# Molecular recognition of an alphaproteobacterial thioesterase domain by a minibinder

The target is a thioesterase domain-containing protein from Alphaproteobacteria.

Target sequence: MSDAAEIRMDAGALNAFLHRAFPEVDPEQMPQVLEVEAGRALLKLPYASRQLRPGGVISGPTMMSLADTAAYAMILARIGEVALSVTTSLNIHFLRGCKPGDLYAEATLLKLGRRIATVDVLMWTQGRERAAAKATVAYAIP

Starting binder sequence: SEFEEAARAFNEARDVAFELADEAYDLLFGDDDDDEDYEVTIILTKGKDGAPVYVISVRRRRRR

Here is the predicted structure of the unmutated complex.
Amino acid sequence: MSDAAEIRMDAGALNAFLHRAFPEVDPEQMPQVLEVEAGRALLKLPYASRQLRPGGVISGPTMMSLADTAAYAMILARIGEVALSVTTSLNIHFLRGCKPGDLYAEATLLKLGRRIATVDVLMWTQGRERAAAKATVAYAIP
Amino acid sequence: SEFEEAARAFNEARDVAFELADEAYDLLFGDDDDDEDYEVTIILTKGKDGAPVYVISVRRRRRR
């Protein structure tokens, strides 16, 4: 029995939903939900060389897309399958060059209000202590 | 609906911000120990006619 807030979608349900919601995304480039808790989700984007910029670092667009997906997954884990949520803001800090590797994203639910949810996302390939980027994403909930 | 129109507008702004961030990222990041970072922000707001618009900003910062 969990003493935490309820989860409406577990990792399997979230992965199934993401594949249905984004059918044009190459399966090898689809983020994978690894862990889900009431206030936290961990995702992994499997490494692919297409993610790299010249110079050998993972691109900003790759990290921004993953941050948005991780925040969305965290919210859906709490409120269920709602496809009409709208990103109202995304703020991202690129802290250091993101060396090649599987890209992890840890989403932390900061606030789940009636109309707005806010999620922090920390991303790394070289360990959480050397994060490549940190984002804050806000969503409007219908 | 207004909600669906706002969602479409945000997706378009997000795509532009991704392109701008990629250009800024490429210009600012070189080495693992670079003293600089940068910030990209996309915010939904209202234009003068009340329609949803997205403001995109890119800022370069020295960390030391």

None of these binders has been made or assayed; all structures and binding effects are predictions.

## Candidate 1

Grafting F10->L + V40->E onto the starting binder, the first baseline, is predicted to loosen its grip. No reliable pose emerges. In the baseline, helical F10 rests on target T87 and T88, while V40, in the binder's first strand, pairs its backbone with target I92. Glutamate may be costly in those nonpolar surroundings, though either mutation could be responsible.

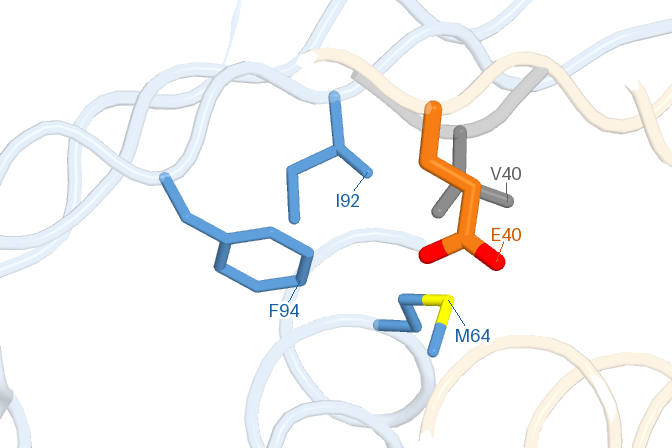
V40->E near target M64, I92 and F94, with the old side chain gray, the new one orange and target residues blue. Only one of the repeated predictions is pictured each time, with dashes for its possible hydrogen bonds; only those that persist from model to model count as bonds in the text.

## Candidate 2

According to the model, Y25->I + I43->E increases binding, and both are carried forward. Helical Y25 lies against target V57, G60, M63 and F94 and hydrogen-bonds to the C98 backbone. Isoleucine gives up that bond and meets target R53, M63 and F94. On the strand, E43 settles against target S89, which I43 only grazes. Binder D22 gains a hydrogen bond to the target G60 backbone, perhaps helping offset the losses.

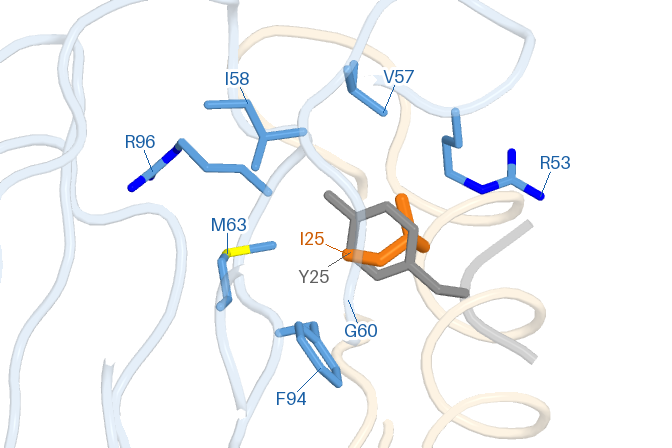
Y25->I among target residues including R53, V57, G60, M63 and F94.

## Candidate 3

Computed binding places I25->L + E43->Q above the baseline, which it replaces. The pose shifts, leaving L25 without a steady partner, while binder Y38 gains packing against target F94. Q43 hydrogen-bonds to the backbone of target T88; unlike a carboxylate, its amide can donate such a bond. Neither mutation can be credited alone.

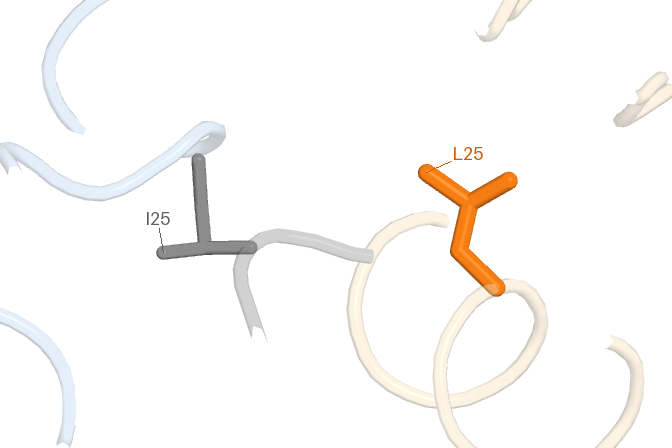
I25->L with the old binder laid onto the new pose and no target residue close enough to draw.

## Candidate 4

The variant F10->M + E39->K is predicted to destabilize binding. F10 now rests on target V86, which methionine only brushes. On the strand, K39 keeps glutamate's contact with target H93 but loses its hydrogen bond to N91. Either loss could matter.

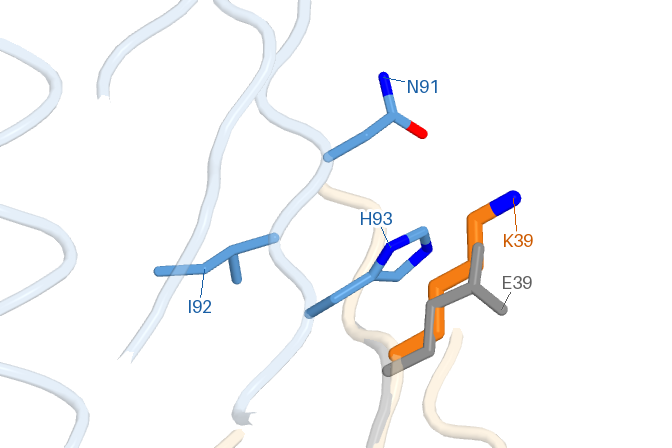
E39->K beside target N91, I92 and H93.

## Candidate 5

The pair F3->M + F10->V outperforms the baseline in the model and takes its place. Near the start of the helix, M3 makes less contact with target L84 than phenylalanine does, while V10 keeps the contact with target V86. Binder E4 now reaches target L84, and binder R14 reaches target T87. Less bulk may let the helix settle more closely.

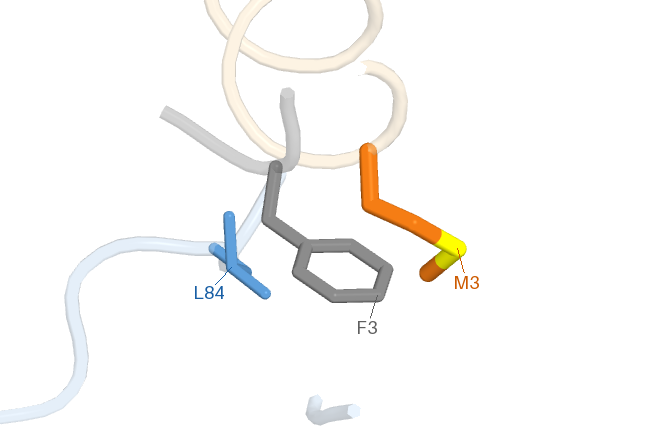
F3->M beside target L84.

## Candidate 6

Adding M3->Q + D37->T improves the predicted grip, and both are kept. Position 3 only skims target L84 with either side chain, and binder R14 loses contact with target T87. In the first strand, T37 packs against target L95, which aspartate hardly reaches. Threonine favors strands and offers leucine a methyl group, a plausible source of the gain.

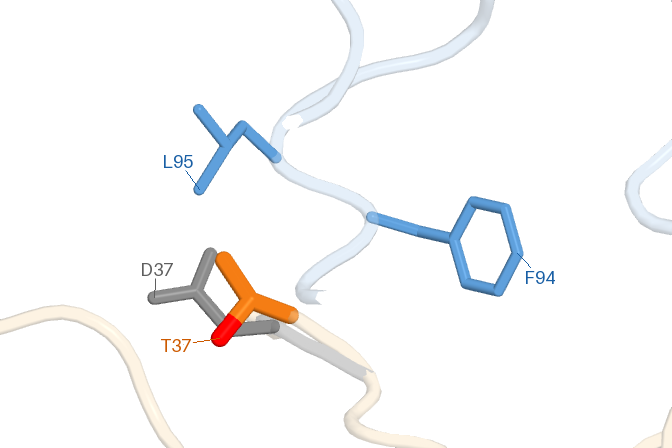
D37->T beside target F94 and L95.

## Candidate 7

According to the model, I42->Y + L44->E sharply decreases binding. No dependable pose is found. In the baseline, these strand residues pair their backbones with target L90 and T88, respectively, and L44 also leans on T88. Added bulk or a partly buried charge could prevent the strands from meeting.

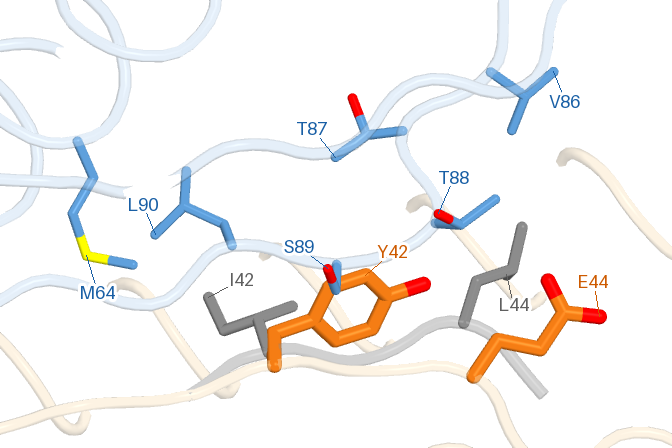
I42->Y + L44->E near target M64 and the stretch from V86 to L90.

## Candidate 8

Prediction places Q3->M + F18->M + Y38->V far below the baseline. M3 gains target V86 and P142, and V38 retains tyrosine's backbone pairing and packing with target F94. In the helix, however, F18 spans target P61, M64, S65 and L90, whereas methionine reaches only P61 and S65. The ring seems to fill this patch better, but its share of the loss is not isolated.

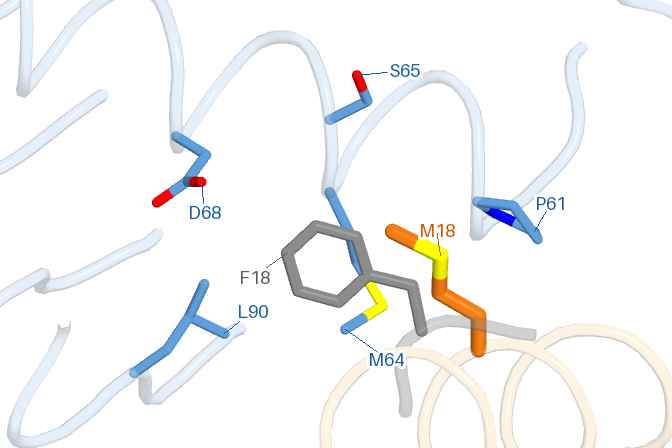
F18->M among target P61, M64, S65, D68 and L90.

## Candidate 9

The variant Y38->M + E39->A is strongly destabilizing for modelled binding. M38 keeps the backbone bond to target F94 but loses the packing against it. A39 still touches target H93 but cannot make glutamate's hydrogen bond to N91. Backbone pairing alone appears insufficient at this end of the strand.

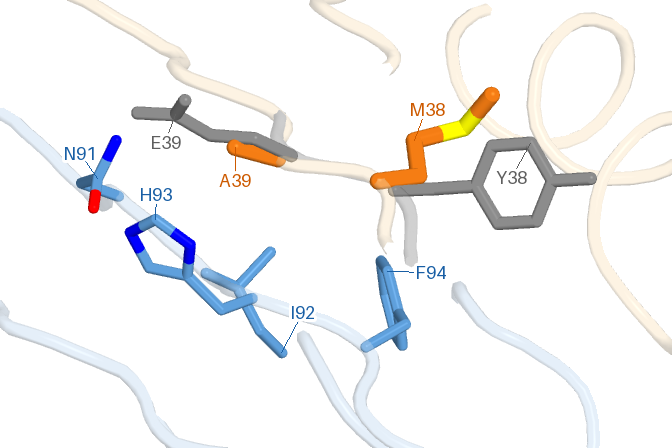
Y38->M + E39->A along target N91, I92, H93 and F94.

## Candidate 10

The pair Q3->M + L25->I underperforms the baseline by a wide predicted margin. M3 makes fuller contact with target L84. L25 by now rests on target F94, as does its replacement, so the contacts do not explain the loss. Isoleucine branches nearer the backbone and may suit this helix position less well than leucine.

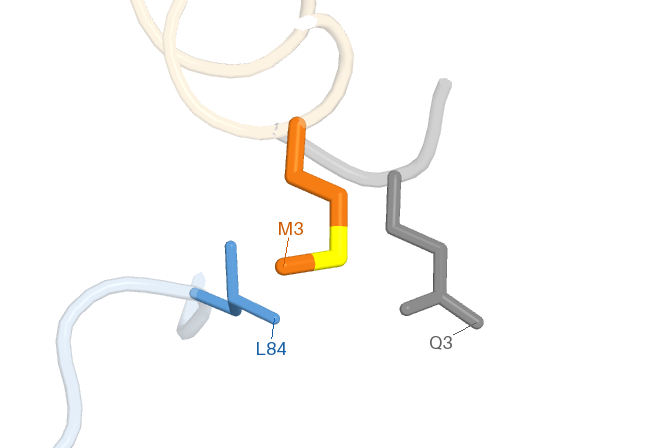
Q3->M beside target L84.

## Candidate 11

Grafting on Q3->M + D35->S + Y54->F tightens the predicted grip, making this the baseline. M3 again packs against target L84, and loop position 35 has no lasting target contact before or after. In the second strand, F54 gives up tyrosine's hydrogen bond to the target T87 backbone, while binder R14 regains contact with T87. The credit cannot be divided, but the return of Q3->M points toward L25->I as the liability in candidate 10.

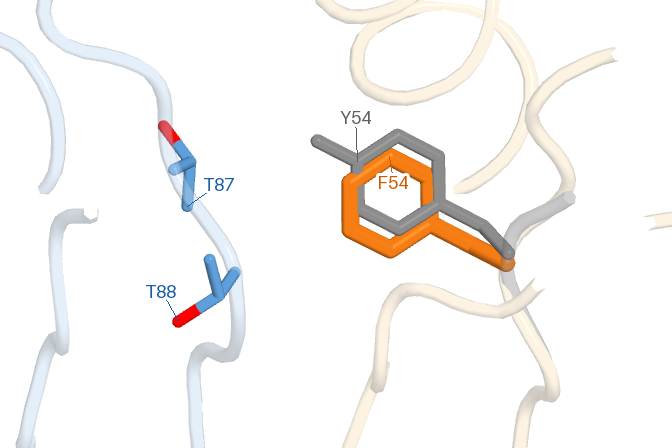
Y54->F beside target T87 and T88.

## Candidate 12

In the model, Y38->V + V58->I greatly decreases binding. V38 still pairs and packs with target F94, and second-strand position 58 stays clear of the target. The helix contacts change instead: binder R14 loses packing with target D68 and T87, and binder F18 trades target P61 for D68. The mutations may alter how the helix sits.

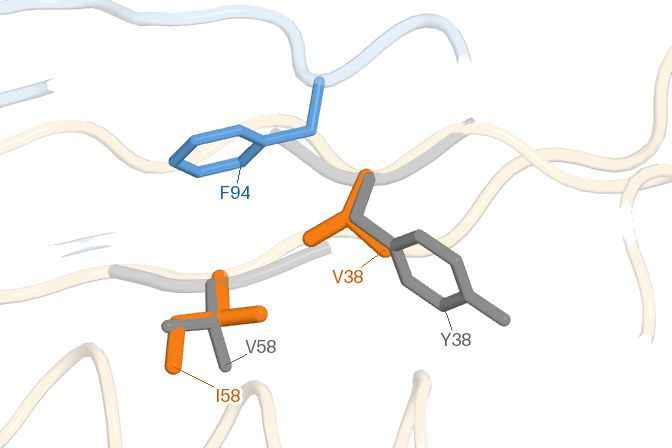
Y38->V + V58->I with target F94.

## Candidate 13

Computed binding puts R14->M + L25->I + G30->A far below the baseline. The model finds no convincing pose. Methionine cannot reproduce the salt bridge from helical R14 to target D68, a likely cost. However, L25->I beside target F94 is already suspect, and replacing G30, which has no steady target contact, could strain its loop.

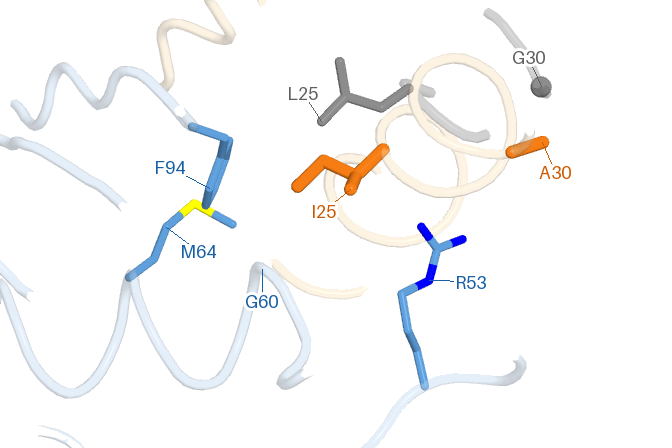
L25->I + G30->A laid onto the earlier design's pose, near target R53, G60, M64 and F94.

## Candidate 14

The variant F29->L + Y38->V is predicted to be strongly destabilizing. Neither residue at position 29, late in the helix, holds a target contact. V38 keeps its backbone bond to target F94 but this time loses the packing, suggesting that valine covers this ring less reliably than tyrosine.

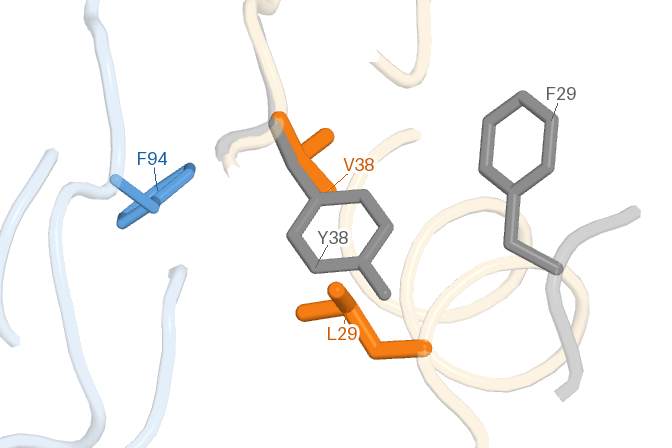
Y38->V + F29->L with target F94.

## Candidate 15

The pair V10->F + E36->L falls far short of the baseline in the model. Phenylalanine meets target V86 just as valine does, and position 36, at the start of the strand, only grazes target L95 either way. Binder E4, R14 and I42 lose packing with target L84, T87 and L90, respectively. The larger ring may prop the helix away from the surface.

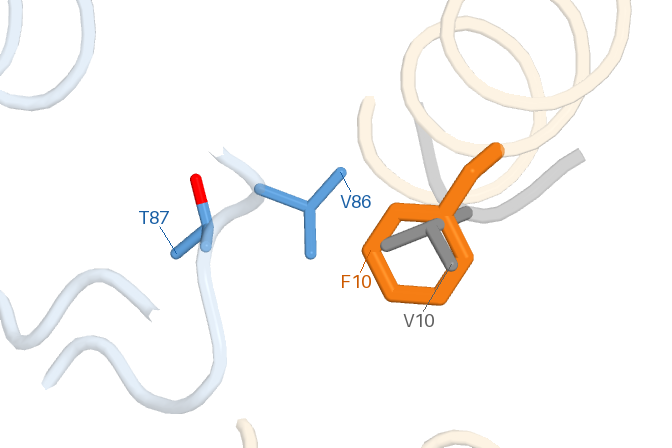
V10->F beside target V86 and T87.

## Candidate 16

Introducing Y38->V + Q43->E greatly loosens the predicted grip. V38 retains both kinds of contact with target F94. E43 exchanges glutamine's hydrogen bond to the target T88 backbone for packing against S89. That lost bond is the visible cost, but Y38->V keeps recurring in large losses.

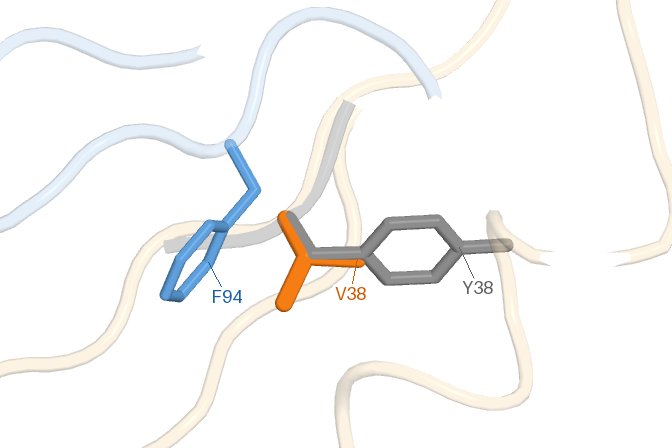
Y38->V beside target F94.

## Candidate 17

According to the model, E36->L + Q43->E leaves binding about the same, and the baseline stands. L36 only skims target L95, and E43 again lacks the bond to target T88. Unless their effects cancel, both mutations are tolerated. This implicates V10->F in candidate 15 and Y38->V in candidate 16, although contacts alone do not fully explain the preference for tyrosine.

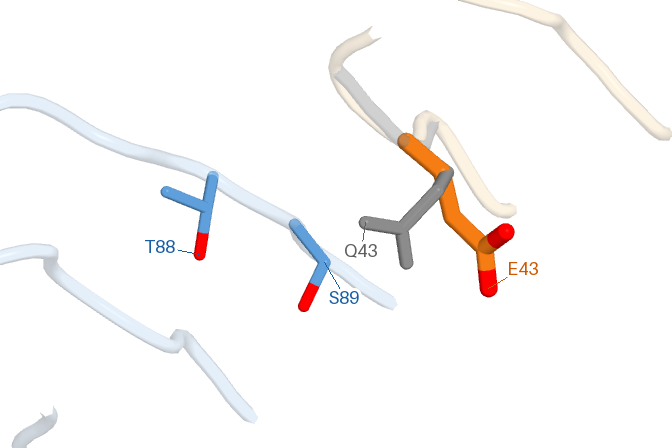
Q43->E beside target T88 and S89.

## The resulting design

Candidate 11 is the best overall, with a confidently modelled interface and far better predicted binding than the start. It carries F3->M + F10->V + Y25->L + D35->S + D37->T + I43->Q + Y54->F.

Final binder sequence: SEMEEAARAVNEARDVAFELADEALDLLFGDDDDSETYEVTIQLTKGKDGAPVFVISVRRRRRR

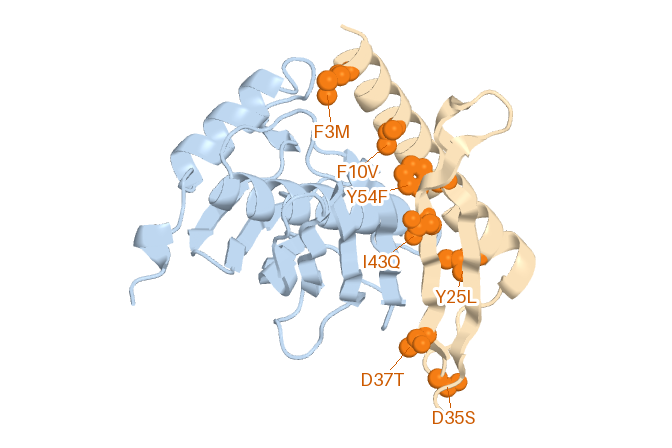
The final complex, with the target pale blue, the binder pale orange and side chains that differ from the start as orange spheres.

## What this target asks of a binder

The predictions favor a strand whose positions 38, 40, 42 and 44 pair with the backbone of target F94, I92, L90 and T88. The preferred side chains are tyrosine at 38 and aliphatic ones at the other three. Alongside them, binder T37 meets target L95, and binder E39 and T41 hydrogen-bond to target N91. The hydrogen bond from Q43 appears dispensable.

On the helix, the predictions favor compact valine at 10 against target V86, arginine at 14 opposite target D68, phenylalanine at 18 over target P61, M64, S65 and L90, and leucine at 25 beside target F94. Binder D26 adds a salt bridge to target R53, while position 3 accepts methionine or glutamine.

The clearest things to avoid are valine or methionine at 38, phenylalanine at 10 and isoleucine in place of L25. Acidic residues at 40 or 44, extra bulk at 42 and removal of R14 also accompany predicted losses. Every mutation is tried in combination, so these preferences remain inferences.